Interviewer: The target is a Peptidase M60 domain-containing protein from Sphingobacteriaceae.

Its sequence is: MTANNSWPKLTTYFQKNIADRNFNLGDNDLKMIMFHQLWLGFGDDFYIKLSKTTRENRPAVSTDAEKMRYFMLSACQIAQKDLSDFFRKWGFKVDESVYTAIADLNLPAPMQDLTTLRD

The starting nanobody, numbered sequentially along the chain, is: QLQLVESGGGLVQAGGSMRLSCAASGSVSNFTYGWHRQAPGKQRELVAAIYFKRKQHDDSVKGRFTISRDNTKNTVYLQMNSLKVEDTAVYYCARLEAFVGLSDYWGQGTQVTVSS

The two are predicted to dock like this:
Amino acid sequence: MTANNSWPKLTTYFQKNIADRNFNLGDNDLKMIMFHQLWLGFGDDFYIKLSKTTRENRPAVSTDAEKMRYFMLSACQIAQKDLSDFFRKWGFKVDESVYTAIADLNLPAPMQDLTTLRD
Amino acid sequence: QLQLVESGGGLVQAGGSMRLSCAASGSVSNFTYGWHRQAPGKQRELVAAIYFKRKQHDDSVKGRFTISRDNTKNTVYLQMNSLKVEDTAVYYCARLEAFVGLSDYWGQGTQVTVSS
């Protein structure tokens, strides 16, 4: 039920031009759809891997910007994919140096547009 | 602010089953919740997580443990089957921070002891 109620929010959000999207200001339901698409695309252990990576690396992140940077890089490493297009389509508002750091990972793009995933 | 209370632990023989409960003082439906465990001398480890209908389980417990929730009771559960002595630990419920996968909100824990 909760996931079914959230998909209309995604449709409305994606009707905006990409430049007008701001993921950072989205409500919790909208933000969690982004995470849900990663689970659909990369498997049921995505969060287990993230939690394990964070415990092992003990990142010194405290601000929302630092947490978002950490997540974006970690997600690419867990998925073994360059998720830059996915994050840009979602309207992530981060310093462009984050996208440079993702490119430096030298990972392939996903084989599908993850922003289209539904269940 | 958020309060989490674990219950349901105790002593059980190997091969047995047990269900842990985590009562939350607020809604559980729009957040990621996880069950962690800490065995003696070991680090606390996430063993299961739930958001919406999606469930994730660590390889060490796949097929034996199942996380679930009841949104009307604001409660998260861990069903543990085919218990092994190595499952002995204090089990903690936590709400996970979405971007880093660590928790700022923990319960006090519930002891699970599996005897041979």

Designer: Every structure and every change in binding here is a computed prediction, with nothing measured.

Interviewer: What happens when the binder takes N30R, K55E and V100P together?

Designer: N30 in CDR1 hydrogen-bonds to the target's N28 and D29, and K55 in CDR2 grazes its D44. V100 in CDR3 rests against target K67 and Y70, with a backbone hydrogen bond to T54. This mutant is predicted to diminish binding. It has no reliable pose, so the cause is unclear, and the starting design remains the baseline.

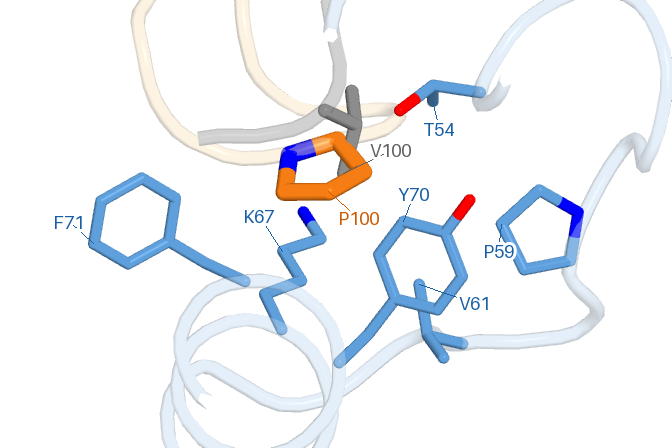
V100P near target T54, K67 and Y70, with the old side chain gray, the new one orange and target residues blue. The close-ups each come from a single predicted structure, whose polar contacts are dashed; a bond that most other predictions lack is treated as absent in the text.

Interviewer: How about Y51L, Q56E and G101A?

Designer: In CDR2, Y51 lies against target M32 and W39, and Q56 hydrogen-bonds to the target backbone at D44, Y47 and I48. G101 in CDR3 has a backbone hydrogen bond with target S51. The modelled interaction gets much stronger, making this the baseline. L51 adds target F35, E56 bonds to the target backbone at F46, Y47 and I48, and A101 nestles against target Y47, L50 and S51. A carboxylate probably suits the exposed backbone NH groups at the start of that helix, though no substitution can be credited alone.

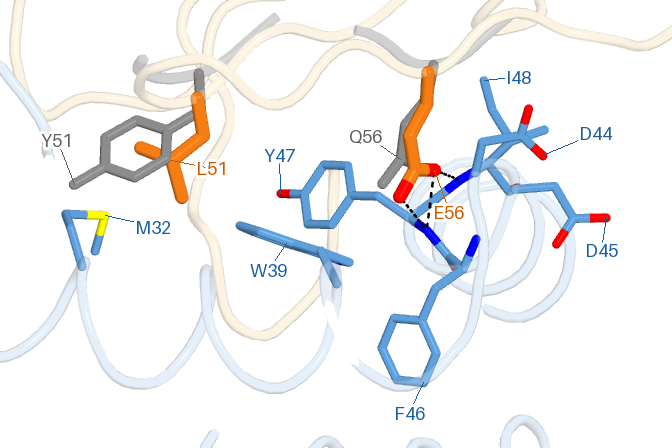
Q56E and Y51L among target M32, W39, F46, Y47 and I48.

Interviewer: From that baseline, what do L51F, F99G and L102E do?

Designer: L51 touches target M32, F35 and W39. In CDR3, F99 sits among target F23, F35, K67, M68 and F71, while L102 leans on target T54. Predicted binding falls steeply, and no dependable pose emerges. Losing the F99 ring from such hydrophobic surroundings is a plausible cause, but the substitutions come together.

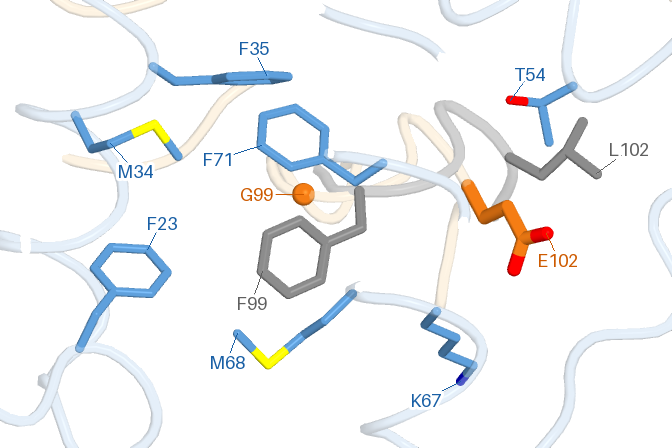
F99G and L102E with target F23, F35, T54, M68 and F71.

Interviewer: What does R54G do?

Designer: The binder's R54, in CDR2, lies along the target's W39 and D44. Replacing it is predicted to diminish binding sharply, with no convincing pose. Glycine probably gives up that packing while making the loop more flexible.

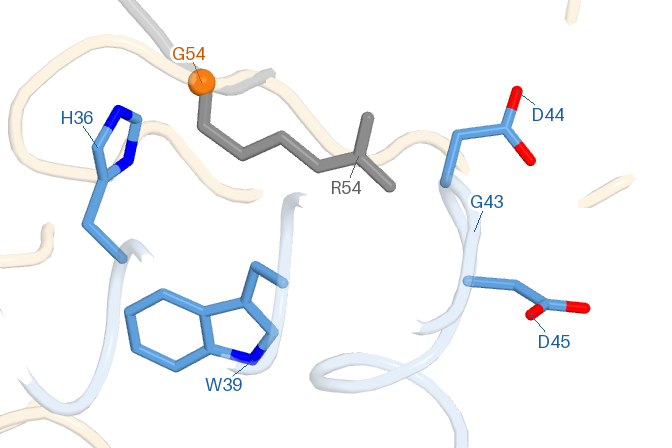
R54G laid onto the baseline pose, near target H36, W39 and D44.

Interviewer: And F52H, in the same loop?

Designer: F52 fits against target A3, M32, I33 and H36. The modelled interaction gets much weaker, and the binder's placement is uncertain. Histidine keeps a ring but is smaller and more polar, which probably suits this largely nonpolar patch poorly.

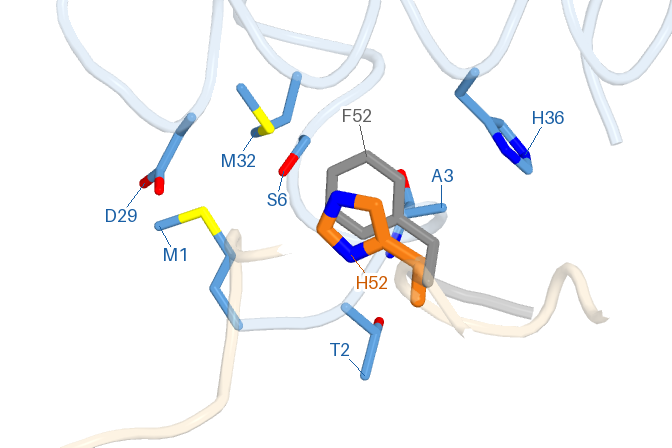
F52H laid onto the baseline pose, beside target A3, M32 and H36.

Interviewer: What about R54I?

Designer: This puts a short, branched side chain where arginine meets target W39 and D44. It is predicted to diminish binding. The pose shifts: I54 touches target D44 and Y47 but not W39, and the binder's framework L46 leaves target I48 and S51 for R55. Since glycine also fares badly, arginine's reach to W39 may help hold the orientation.

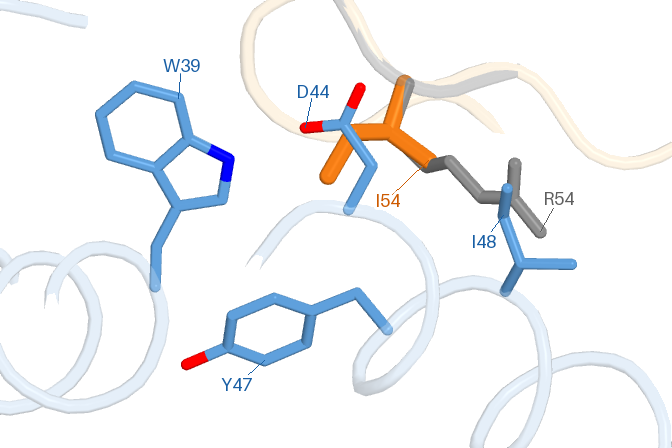
R54I near target W39, D44 and Y47, with the old binder laid onto the new pose.

Interviewer: How does N30I fare?

Designer: N30 touches target M1 and hydrogen-bonds to target D29, with a backbone bond to N28. The modelled interaction becomes far weaker. With no trustworthy pose the reason is tentative, but isoleucine branches right beside the backbone and may fit this part of CDR1 badly.

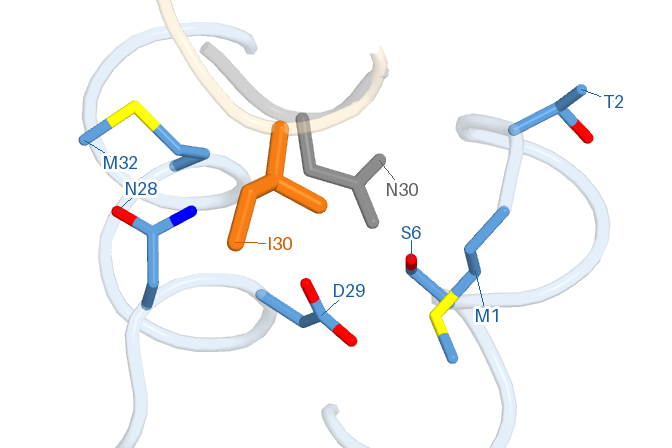
N30I laid onto the baseline pose, near target M1, N28 and D29.

Interviewer: Suppose the binder takes F31Y, F99G and A101D.

Designer: F31 in CDR1 contacts target N28, F99 fills the pocket around target F35 and F71, and A101 sits against target Y47, L50 and S51. The mutant is predicted to diminish binding greatly. Y31 keeps its contact, but G99 only brushes the target and D101 finds no lasting partner. An emptied pocket and a charge at a snug site could both contribute.

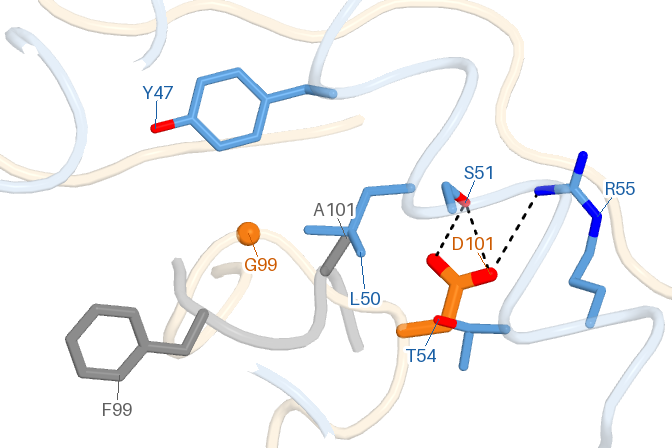
F99G and A101D near target Y47, L50 and S51, with the old binder laid onto the new pose.

Interviewer: What comes of S29T, F52Y and A101V?

Designer: S29 in CDR1 skims target M1, F52 covers the patch around target M32 and H36, and A101 meets target Y47, L50 and S51. A much weaker modelled interaction results, without a settled pose. The added bulk at 52 or 101 might crowd the interface, though neither is isolated here.

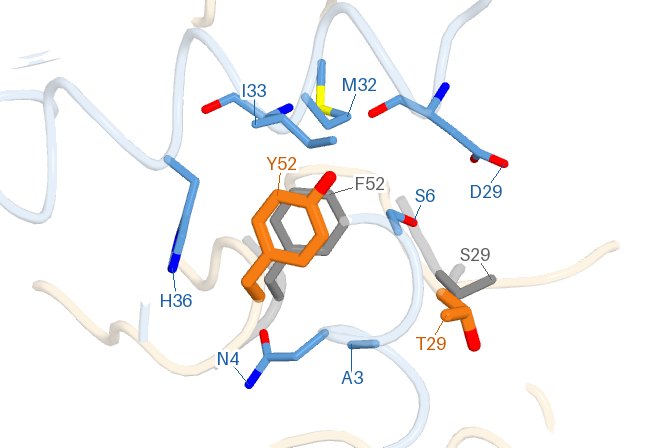
F52Y and S29T with target A3, D29, M32, I33 and H36.

Interviewer: And F52I alone?

Designer: This replaces the ring lying on target A3, M32, I33 and H36. Predicted binding diminishes. I52 reaches only M32, and the neighbouring binder K53 loses its hydrogen bond to target N4. Taken with histidine, this suggests the position needs a side chain that is both broad and nonpolar.

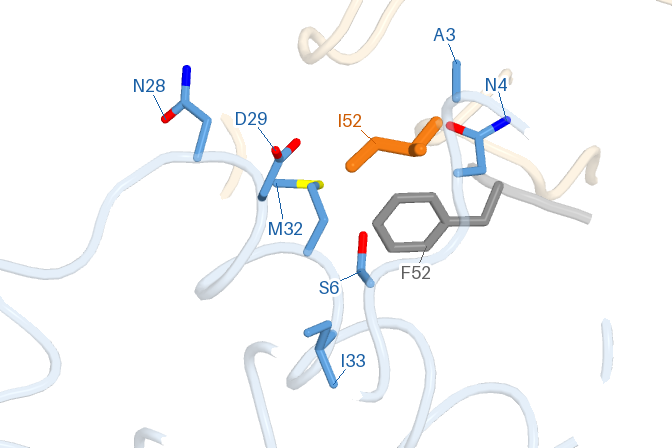
F52I beside target A3, N4, M32 and I33.

Interviewer: What does F99G do by itself?

Designer: F99 is surrounded by target F23, F35, K67, M68 and F71. Without it, the modelled interaction gets far weaker. G99 merely grazes target F35 and Y47, and binder E97 and A98 lose their backbone hydrogen bonds to Y47. The ring probably anchors CDR3, and its loss could account for the earlier mutants containing F99G.

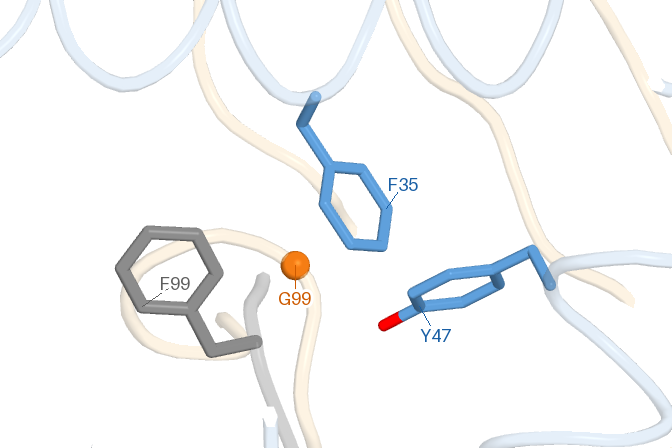
F99G near target F35 and Y47, with the old binder laid onto the new pose.

Interviewer: How about N30T, F99I and L102I?

Designer: N30 bonds to target N28 and D29, F99 occupies that aromatic pocket, and L102 touches target T54. Together the substitutions are predicted to diminish binding heavily. No pose is reliable enough to assign blame, although isoleucine is unlikely to fill the pocket as a flat ring does.

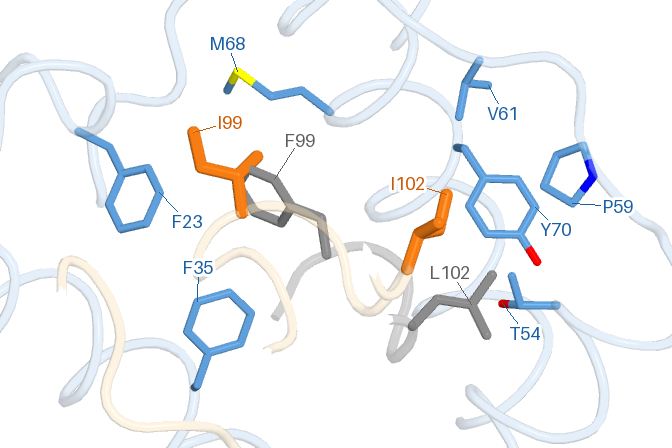
F99I and L102I with target F23, F35, T54 and M68.

Interviewer: What happens with T32I?

Designer: The binder's T32, in CDR1, rests on target Y47. This substitution is predicted to boost binding and joins the baseline. I32 keeps Y47 and also reaches the target's M32. A larger nonpolar side chain probably bridges these hydrophobic residues better, even though hydrogen bonds elsewhere, to target N4, Y47 and S51, drop away.

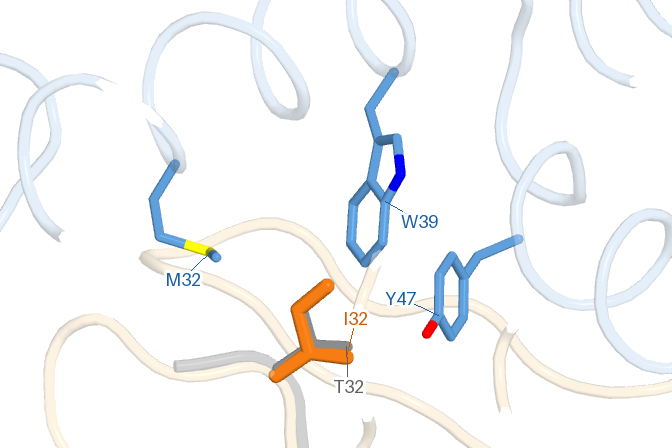
T32I among target M32, W39 and Y47.

Interviewer: On that baseline, what about L51F, F99V and A101K?

Designer: L51 contacts target M32 and W39, F99 is in its pocket, and A101 lies against target Y47, L50 and S51. The modelled interaction weakens greatly. F51 adds target H36, but V99 only skims target T54, and K101 hardly reaches target K67. CDR3 appears to lose its seat, perhaps through too little bulk at 99 and too much at 101.

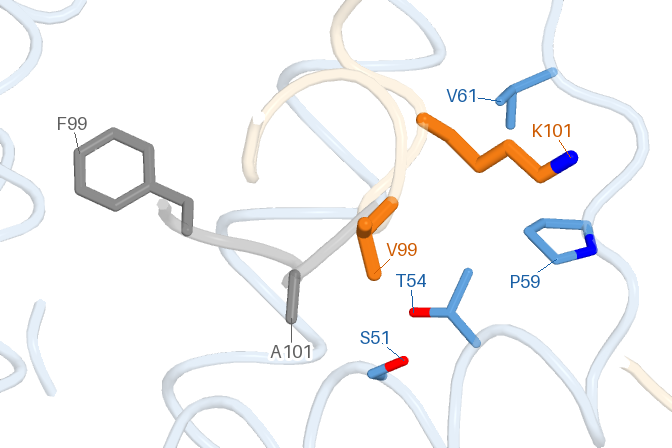
F99V and A101K near target S51, T54, P59 and V61, with the old binder laid onto the new pose.

Interviewer: And N30M?

Designer: N30 still touches target M1 and bonds to N28 and D29. Predicted binding is essentially unchanged, so the baseline keeps asparagine. M30 retains the backbone bond to target N28 and lies against D29 without a hydrogen bond. That bond therefore seems dispensable, which points to shape as isoleucine's problem here.

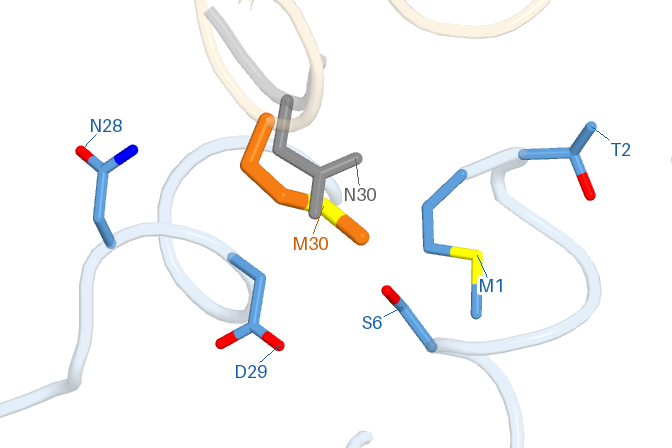
N30M beside target M1, N28 and D29.

Interviewer: What do F52Y, V100L and A101V give?

Designer: F52 touches target T2, A3, M32 and H36. V100 contacts target T54, K67 and Y70, and A101 meets target Y47, L50 and S51. This mutant is predicted to diminish binding sharply. Y52 adds target M1 and I33, yet L100 and V101 scarcely touch the target. The likelier cause is that the larger CDR3 side chains cannot settle in, although tyrosine's own effect is unknown.

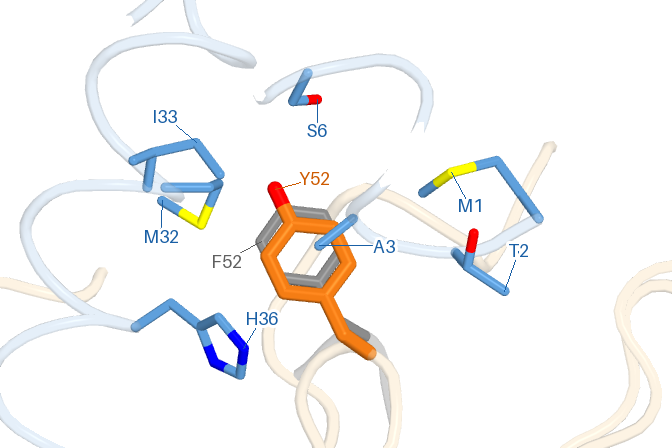
F52Y among target M1, T2, A3, M32, I33 and H36.

Interviewer: How does V100G fare?

Designer: Valine lies against target K67 and Y70 while its backbone bonds to target T54. The modelled interaction gets weaker. G100 holds no stable contact, and binder E97 and A101 lose contacts with target Y47. A compact hydrophobic side chain probably both packs here and steadies the loop.

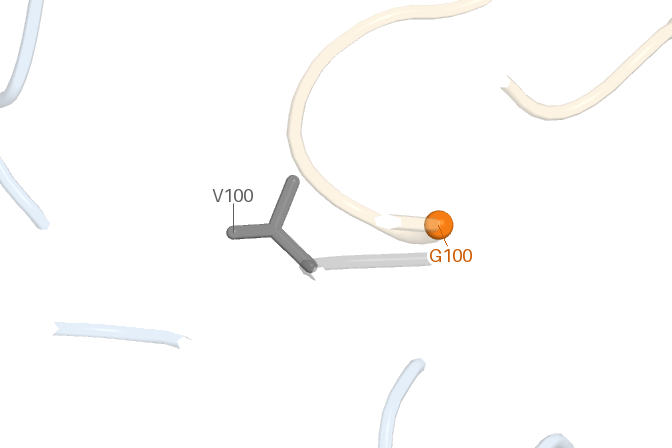
V100G, with the old binder laid onto the new pose and no target residue close enough to draw.

Interviewer: What about L102E on its own?

Designer: L102 leans on target T54. The substitution is predicted to boost binding substantially, and it enters the baseline. E102 only grazes T54, while binder N30 and F52 gain packing against target D29 and I33, respectively. These contacts do not explain so large a gain. A negative charge may suit the region around target R55 and K67, but no salt bridge from E102 appears. Its earlier pairing with L51F and F99G gives no sign of this benefit.

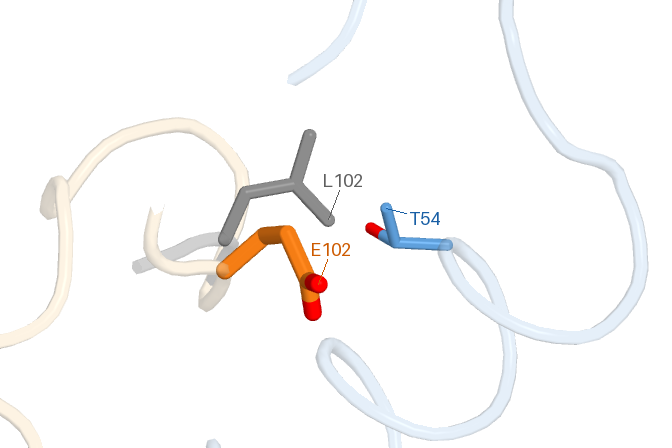
L102E beside target T54.

Interviewer: Which design ranks highest overall?

Designer: The one carrying T32I, Y51L, Q56E, G101A and L102E, whose modelled interaction is far stronger than the starting design's and whose interface is confidently predicted.

Its sequence is: QLQLVESGGGLVQAGGSMRLSCAASGSVSNFIYGWHRQAPGKQRELVAAILFKRKEHDDSVKGRFTISRDNTKNTVYLQMNSLKVEDTAVYYCARLEAFVAESDYWGQGTQVTVSS

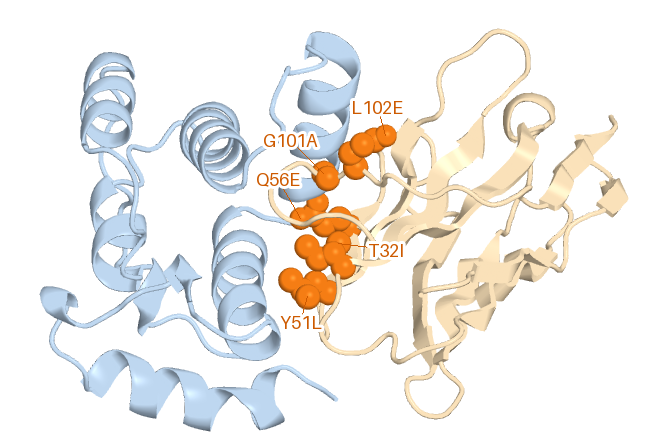
The whole final complex, with the target pale blue, the binder pale orange and the side chains that differ from the start as orange spheres.

Interviewer: So what does this target want from a binder?

Designer: The predictions favor phenylalanine at binder position 99, in the pocket of target F23, F35, M68 and F71, and again at 52, across target A3, M32, I33 and H36. They favor isoleucine at 32, bridging target M32 and Y47, a long arginine at 54 along target W39, and a compact valine at 100 against target K67 and Y70. Glutamate is preferred to leucine at 102, for unclear reasons. Leucine at 51, glutamate at 56 facing the start of the target helix, and alanine at 101 are favored as a set. Position 30 accepts asparagine or methionine.

The predictions disfavor glycine at 54, 99 or 100, isoleucine at 30, 52 or 54, and histidine at 52. Larger or charged side chains at 101 also look unfavorable, though that evidence comes only from combined substitutions.